Side-chain replacements in a nanobody against a DUF882 domain-containing protein

The surface this nanobody covers is made of a loop near the target's N-terminus, a short beta strand, and the start of the helix that follows that strand. It offers exposed backbone for hydrogen bonding and a mixture of nonpolar and charged side chains. The target is a DUF882 domain-containing protein from Bacillota, and the sequence used may be a single domain of it.

Target sequence: MRQNDIRVSENFMLYEFESPDTHEVIVHQKLIECLQKLRYKYGSTIINSGYRTLEHNKKVGGVADSQHRYGKAVDIHLKSSWTPERLADLAKECGFTGIGLYKTFVHMDIRDTPVRFDNR

Starting nanobody (VHH): EVQLVESGGGLVQPGGSLRLSCAASGRTSSLFAMAWFRQAPGQEREFVAGILVNGRVTLYADSVRGRFTNSRDNSKNTLYLQMNSLRAEDTAVYYCAAKPKRGNMITFDPSEYDYWGQGTLVTVSS

Predicted structure:
């Protein structure tokens, strides 16, 4: 039986958000809502990273207080037909407040105080 | 066939904490998910937090934003809601709810939950 083979929105399954080490998941209703809005305009959407346990976050080099640790963030794969700036702008339009630009993905989260940062 | 009993409500000042409990009894082996909902006067019942009975998946409404923690005691069939940094807008009757597996979808909609407790009142007031 596949863990977290459970639908959470029209286009997303729970296992897409799990920490890969333990299959544990914390999700927020707003994260799913914002991501589903994004999906309607972005098309096929691959989540590179969602919820992270403390141990997994350390392993992948995340900051100690990463929004991923609280189930408030997703890293979305950047399709070759899009620029990071275009995807970041769409993320803001869809309700994401923390937005980070990377070379191959855009970090999107629902933190309280809006921020945009560039780690390319 | 499943009975849910909430406890732990009461009067608390802003910034305070409360811990709600929900004891499940009866044919609990069929349950898939348990959740807390709340209803303030004149408002619709709203999702607060949920957990799958495997204990490994937790869901939260944005309105509680890390202030509330959902947990389950597997040995006692008891769901807990730890509420910290309480605010006046948290004043509501809090309901425990549970559902069996119907398909493979998690939902925040109260109409999808089969079993409900009687509710416990939480009042946050100076």
């Amino acid at each position: 039986m596949r863990q977290n083979d459970i639908r959470v929105s029209e286009n997303f399954m729970l296992y897409e958000f799990e920490s890969p080490d333990t299959h544990e998941v914390i999700v927020h209703q707003k994260l799913i809502e914002c991501l589903q809005k994004l999906r309607y305009k972005y098309g096929s959407t691959i989540i590179n990273s969602g919820y992270r346990t403390l141990e997994h976050n350390k392993k992948v080099g995340g900051v100690a207080d990463s929004q991923h640790r609280y189930g408030k963030a997703v890293d979305i794969h950047l399709k070759s037909s899009w620029t990071p700036e275009r995807l970041a702008d769409l993320a803001k339009e869809c309700g994401f407040t923390g937005i980070g630009l990377y070379k191959t993905f855009v970090h999107m989260d629902i933190r309280d105080t809006p921020v945009r940062f560039d780690n390319r | 066939e499943v009975q849910l009993v909430e406890s732990g409500g009461g009067l608390v000042q802003p910034g305070g904490s409360l811990r709600l409990s929900c004891a499940a009894s009866g044919r609990t082996s069929s349950l898939f998910a348990m959740a807390w909902f709340r209803q303030a006067p004149g408002q619709e019942r709203e999702f607060v937090a949920g957990i799958l009975v495997n204990g490994r998946v937790t869901l939260y409404a944005d309105s509680v934003r890390g202030r509330f923690t959902n947990s389950r005691d597997n040995s006692k069939n008891t769901l807990y809601l730890q509420m910290n940094s309480l605010r006046a807008e948290d004043t509501a009757v809090y309901y425990c709810a549970a559902k069996p597996k119907r398909g493979n979808m998690i939902t925040f909609d109260p109409s999808e939950y089969d079993y409900w407790g009687q509710g416990t009142l939480v009042t946050v007031s100076s």

Nothing here is measured experimentally; both the structures and the effects on binding are computational predictions. Residues are numbered sequentially along each chain, without an antibody numbering scheme.

In the starting model, binder Arg56 and Thr58 in CDR2 and Tyr60 in the framework pair their backbone with target Val25, Val27 and Gln29. In CDR3, binder Asn104 and Ile106 hydrogen-bond to the backbone of target Arg7. Each variant is made from the working design, meaning the best so far, and is compared with it.

1. What does Met105Tyr do to the binder's affinity for the target? Prediction: It lowers it sharply. Binder Met105, in CDR3, lies against target Arg7, and with tyrosine there the model finds no reliable way to place the binder. A rigid ring may be harder to accommodate than flexible methionine in this particular sequence, though there are no new contacts to confirm that. The starting sequence remains the working design.

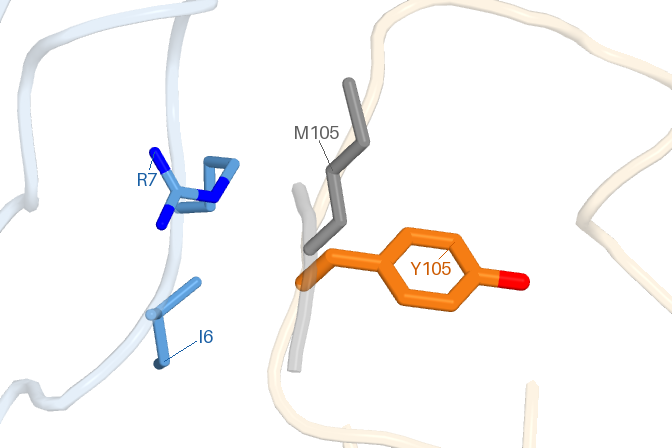
Met105Tyr beside target Ile6 and Arg7, with the old side chain in gray, the new one in orange and target residues in blue. Dashes in these pictures mark polar contacts in a single prediction; only those that persist from model to model count as bonds in the text.

2. Is the Pro100Gly variant likely to gain or lose affinity? Prediction: It is likely to lose a great deal. Binder Pro100, in CDR3, has no lasting contact with the target, yet its replacement leaves the complex uncertain. Contacts cannot explain this. Proline restricts the backbone and glycine frees it, so the proline may help hold the loop in shape. It stays.

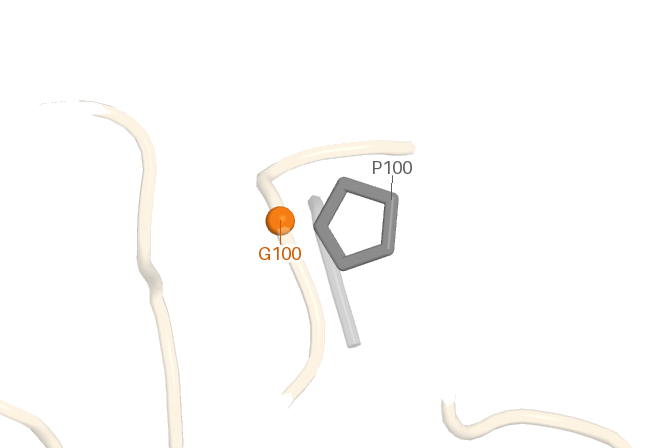
Pro100Gly, with no target residue near enough to be drawn.

3. In terms of binding, is Ile106Gln with Phe108Tyr an improvement or a regression? Prediction: A large regression. In CDR3, binder Ile106 rests on target Ile6, while binder Phe108 meets target Gln29 and Ile32 in the helix. The variant has no dependable docking position and is dropped. Both replacements bring polar groups to largely nonpolar contacts, where shedding water could be costly, but their effects cannot be separated.

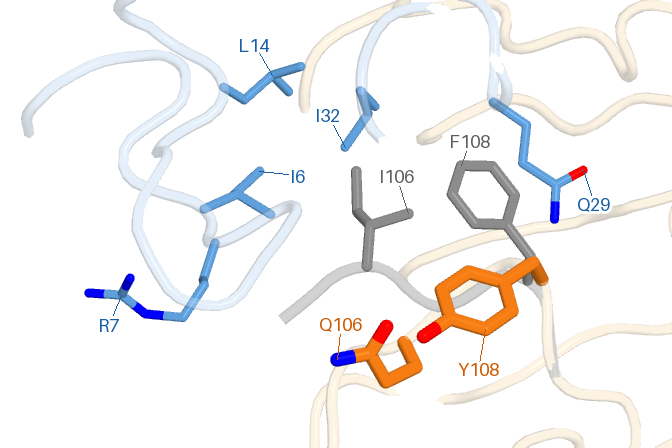
Ile106Gln and Phe108Tyr, overlaid on the earlier pose, with target Ile6, Arg7, Leu14, Gln29 and Ile32.

4. Does Arg56Gly with Thr58Ile weaken binding? Prediction: Yes, severely. Both CDR2 positions pair with the target strand, and binder Arg56 also lies against target Glu24 and hydrogen-bonds to the backbone of target Thr22. After the replacements, the binder cannot be placed with confidence. Glycine removes a side chain and may loosen the paired segment, although isoleucine could share the blame. Neither is kept.

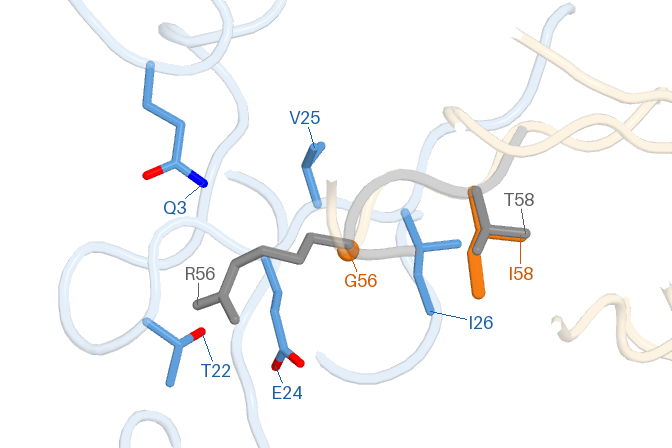
Arg56Gly and Thr58Ile with target Gln3, Thr22, Glu24, Val25 and Ile26.

5. What do Asn104Thr and Ile106Val together do to affinity? Prediction: They reduce it greatly. These binder residues hold the backbone of target Arg7, and the variant yields no trustworthy complex. Backbone bonds can still depend on side chains: branched threonine may bend CDR3 differently, and the shorter valine may reach target Ile6 less well. Either could be responsible, and the working design is unchanged.

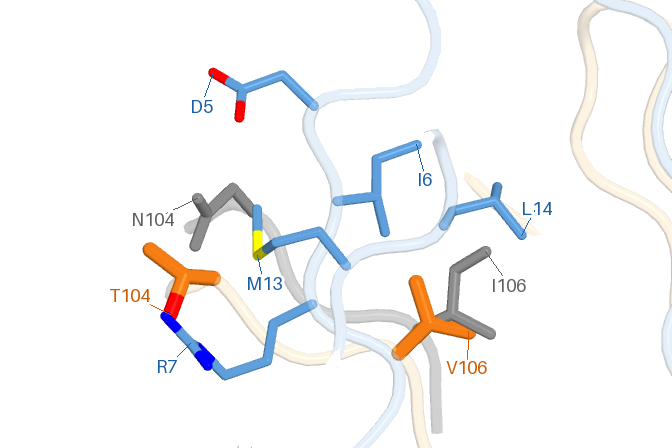
Asn104Thr and Ile106Val with target Asp5, Ile6, Arg7, Met13 and Leu14.

6. Should we expect Thr58Tyr to gain or lose affinity? Prediction: It should gain. Like threonine, tyrosine at this CDR2 position makes backbone hydrogen bonds to target Val25 and Val27, and it adds a contact with target Ile26. Covering that nonpolar side chain while preserving the strand pairing may account for some of the gain. Tyr58 enters the working design.

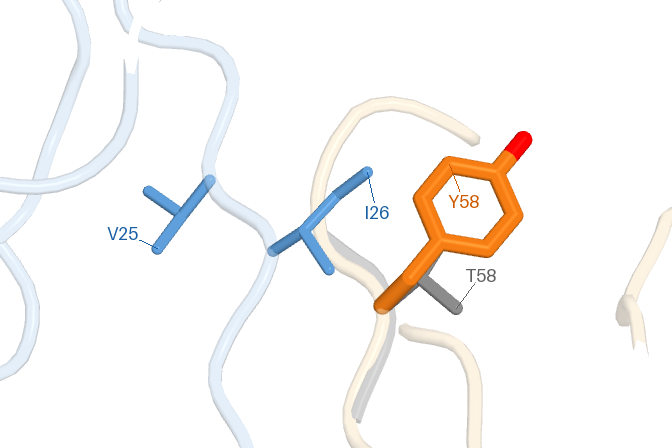
Thr58Tyr beside target Val25 and Ile26.

7. Is Tyr58Lys an improvement or a regression over the working design? Prediction: An improvement. Lysine keeps both backbone partners but gives up the contact with target Ile26, so that packing is evidently dispensable. The hydrogen bond from binder Arg56 to target Thr22, seen in the starting model, also returns. A flexible, charged side chain may sit comfortably at this strand edge, but the contacts explain the gain only in part. Lys58 is carried forward.

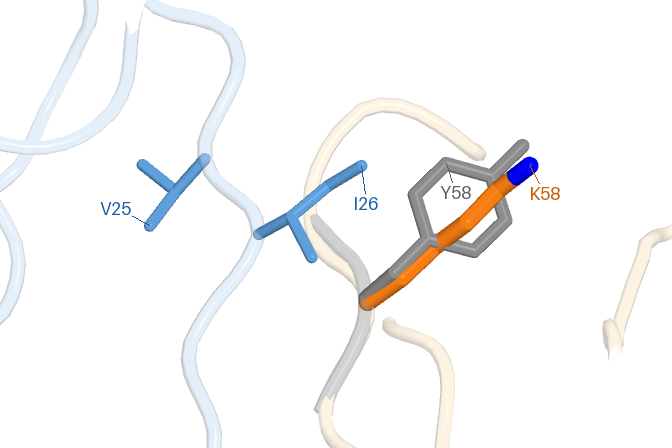
Tyr58Lys beside target Val25 and Ile26.

8. Does Lys58Leu weaken binding? Prediction: Yes, it does. Leucine preserves the backbone bonds to target Val25 and Val27 and restores packing against target Ile26. An added nonpolar contact therefore need not mean a better design, and touching Ile26 is probably not the whole reason tyrosine outperforms threonine. The working design keeps lysine.

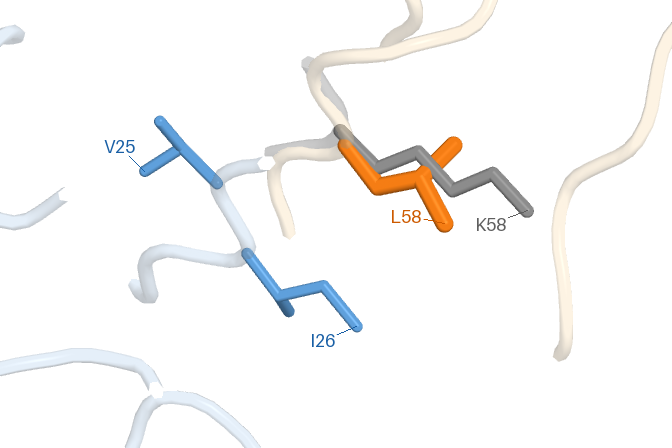
Lys58Leu beside target Val25 and Ile26.

9. How does Val57Tyr affect affinity for the target? Prediction: It lowers it substantially. Binder Val57, in CDR2, nestles against target Leu14 and Val25, whereas the tyrosine variant has no well-defined bound position. Valine is compact, nonpolar and well suited to a strand, and a large ring tipped with a hydroxyl probably overfills the space. Val57 stays.

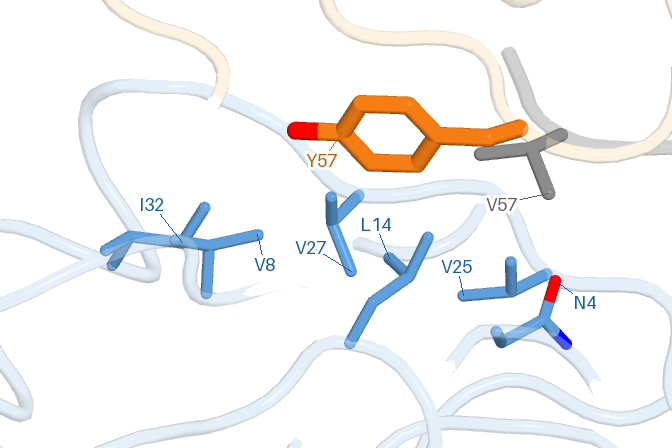
Val57Tyr among target Asn4, Val8, Leu14, Val25, Val27 and Ile32.

10. Is a variant with both Gly55Arg and Met105Tyr likely to gain or lose affinity? Prediction: It is likely to gain. In CDR2, binder Gly55 has no steady partner, but arginine reaches target Ile6. Binder Tyr105 lies against target Arg7, as methionine does. Elsewhere, binder Ile106 picks up target Val8, binder Arg56 loses its bond to target Thr22, and binder Leu59 eases away from target Val27. Recall that Met105Tyr alone fares badly in the starting sequence. Its effect seems to depend on Arg55, Lys58 or both, and neither new replacement can take sole credit. Both join the working design.

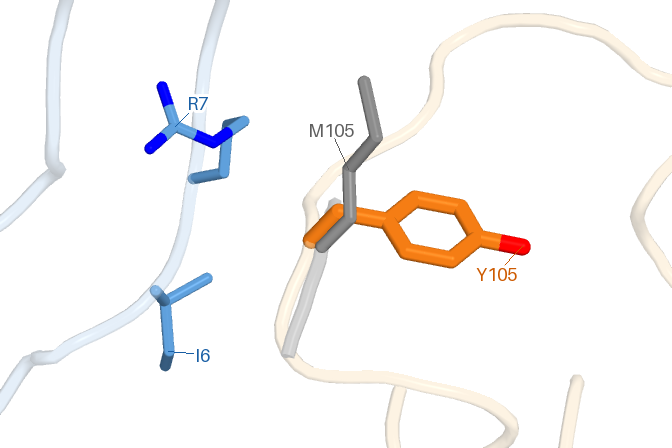
Met105Tyr beside target Ile6 and Arg7.

11. In this new background, is Lys58Leu an improvement or a regression? Prediction: Neither; it performs on par. Leucine again keeps the strand pairing and adds contact with target Ile26. The local picture matches variant 8, so it does not explain why the penalty disappears. With no advantage to leucine, Lys58 remains.

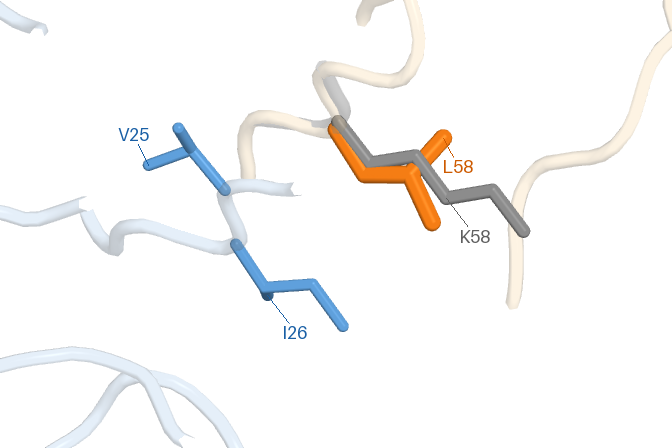
Lys58Leu with target Val25 and Ile26.

12. Does Phe108Leu weaken binding? Prediction: Yes, and by a wide margin. Binder Phe108 sits against target Gln29 and Ile32, and with leucine the model cannot settle on a complex. This replacement stands alone and remains nonpolar, which suggests that the helix needs the reach or flat shape of the ring as well as its hydrophobicity. Phe108 is retained.

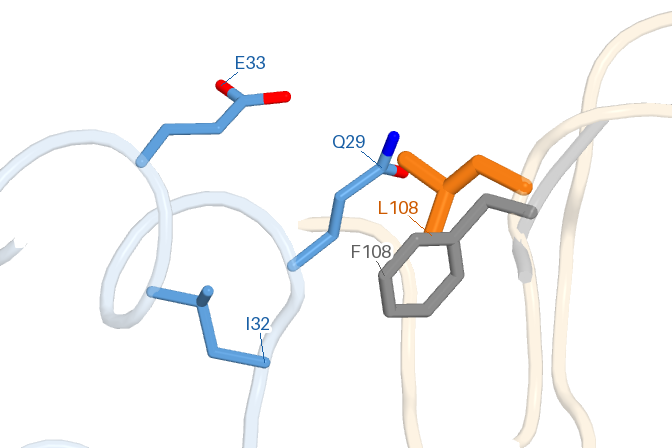
Phe108Leu, overlaid on the earlier pose, with target Gln29, Ile32 and Glu33.

13. What happens to affinity with Asn104Gly and Phe108Tyr? Prediction: It falls steeply. In the working design, binder Asn104 bonds to the backbone of target Arg7 and binder Phe108 covers the target helix; the variant's placement is too uncertain to assign contacts. Glycine could slacken CDR3, or the added hydroxyl could fit poorly near target Ile32. Both replacements are set aside.

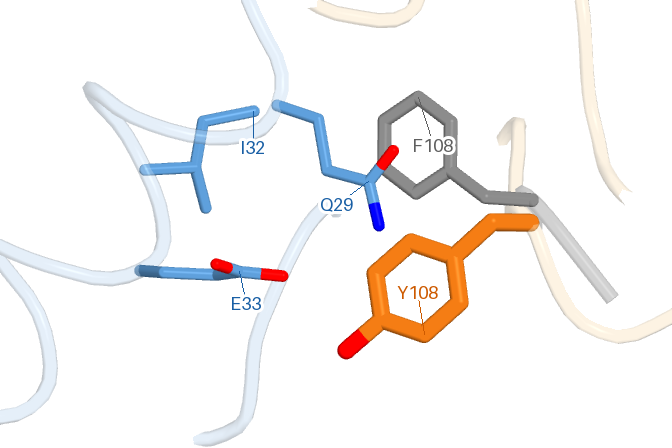
Phe108Tyr with target Gln29, Ile32 and Glu33.

14. Would Leu59Gly with Phe108Tyr gain or lose affinity? Prediction: It would lose heavily. The binder docks differently here. Its Tyr108 lies against target Ile26 and His28, in place of Gln29 and Ile32, and hydrogen-bonds to the backbones of target Val27 and Tyr70. Binder position 59, in CDR2, goes from grazing target Val27 to grazing Ile26. The new bonds apparently do not make up for the original arrangement, and the variant is dropped. Every variant containing Tyr108 has fared badly, but always alongside another replacement.

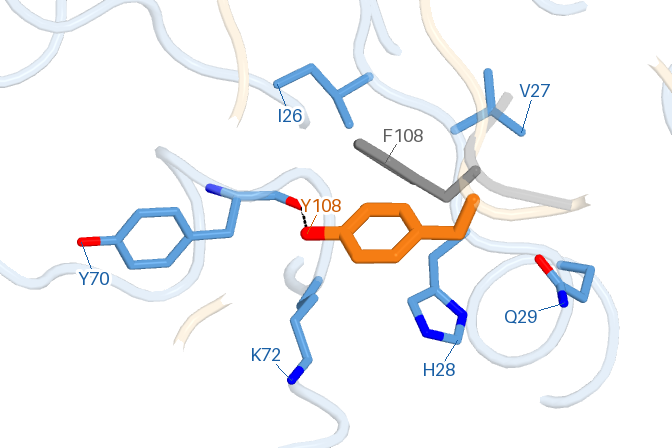
Phe108Tyr, with the earlier binder overlaid on the variant's pose, near target Ile26, Val27, His28, Gln29, Tyr70 and Lys72.

15. For binding, is Arg55Lys a step forward or back? Prediction: Neither; the two are about level. Lysine at this CDR2 position leans on target Ile6 just as arginine does. Both have a hydrocarbon stem ending in a positive charge, so the contact probably does not need arginine's particular head group. The working design keeps Arg55.

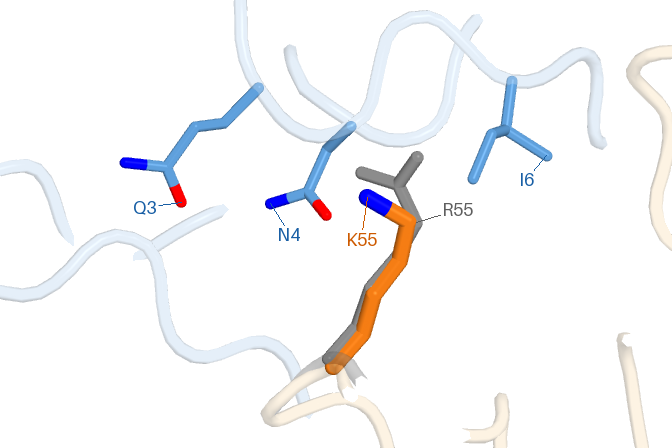
Arg55Lys beside target Gln3, Asn4 and Ile6.

16. Does Tyr105Ile weaken binding? Prediction: Yes, it does. Binder Tyr105 rests against target Arg7, whereas isoleucine only brushes target Ile6 and Arg7. Binder Asn104 gains a contact with Ile6, apparently too little to compensate. A short, branched side chain probably covers the long arginine less well than a ring does. Tyr105 stays.

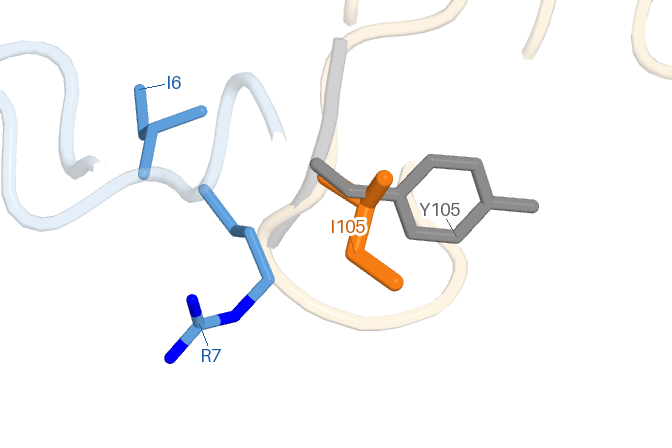
Tyr105Ile beside target Ile6 and Arg7.

17. What does Val57Met with Phe108Leu do to affinity? Prediction: It lowers it drastically. Binder Val57 normally meets target Leu14 and Val25, and binder Phe108 meets target Gln29 and Ile32, but no credible arrangement emerges for the variant. Since Phe108Leu is very damaging by itself, we learn little about methionine at 57. Neither replacement is adopted.

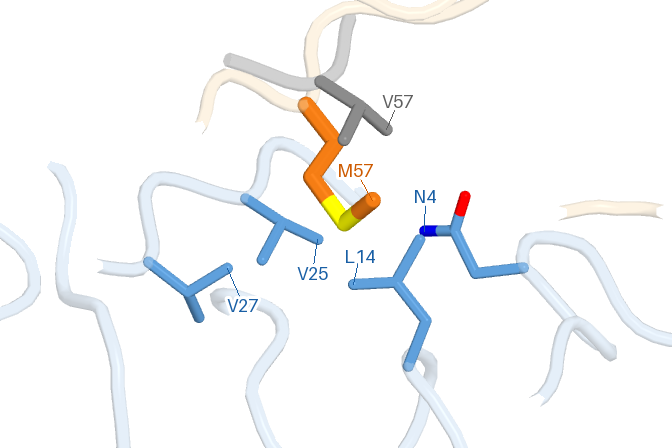
Val57Met, overlaid on the earlier pose, with target Asn4, Leu14, Val25 and Val27.

18. Is Leu59Pro with Tyr105Met likely to gain or lose affinity? Prediction: A large loss is likely. Binder Leu59 only skims target Val27 and binder Tyr105 lies on target Arg7; once both are replaced, the binder's position is unresolved. Proline lacks a backbone NH and could distort the paired segment between binder Lys58 and Tyr60. Methionine at 105 serves in earlier working designs, which makes proline the likelier cause, though it is not tested alone. The working design stands.

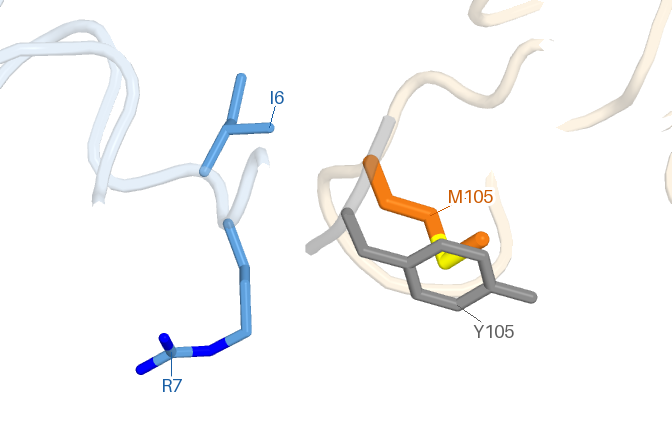
Tyr105Met, overlaid on the earlier pose, with target Ile6 and Arg7.

The best design overall is variant 10, which differs from the start by Gly55Arg, Thr58Lys and Met105Tyr. It is predicted to bind far better than the starting nanobody, and its interface is modelled with confidence.

Final sequence: EVQLVESGGGLVQPGGSLRLSCAASGRTSSLFAMAWFRQAPGQEREFVAGILVNRRVKLYADSVRGRFTNSRDNSKNTLYLQMNSLRAEDTAVYYCAAKPKRGNYITFDPSEYDYWGQGTLVTVSS

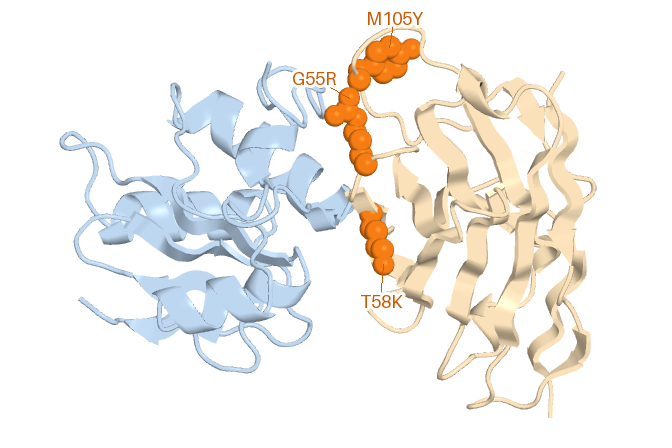
The whole final complex, with the target in pale blue, the binder in pale orange and the side chains that differ from the start as orange spheres.

What, then, does this target want from a binder? The predictions favor two stretches of backbone pairing: binder residues 56, 58 and 60 along target Val25 to Gln29, and binder residues 104 and 106 at target Arg7. Around them they favor a compact valine at 57 against target Leu14 and Val25, and phenylalanine at 108 against the helix. Binder Phe32 on target Ile6, binder Asp62 on target Lys30 and the salt bridge from binder Arg65 to target Asp112 also feature in the model, but are never varied.

At binder position 55, the predictions accept either arginine or lysine reaching target Ile6. At 58 they prefer lysine to tyrosine and tyrosine to threonine, with leucine equal to lysine at best. At 105 they favor tyrosine against target Arg7, though only in the design that also has the changes at 55 and 58. They argue against a bulky ring at 57, leucine at 108 and glycine in place of Pro100. On the weaker evidence of paired replacements, they also discourage tyrosine at 108, changes to Asn104 and Ile106, and glycine or proline within the segments that pair with the target's backbone.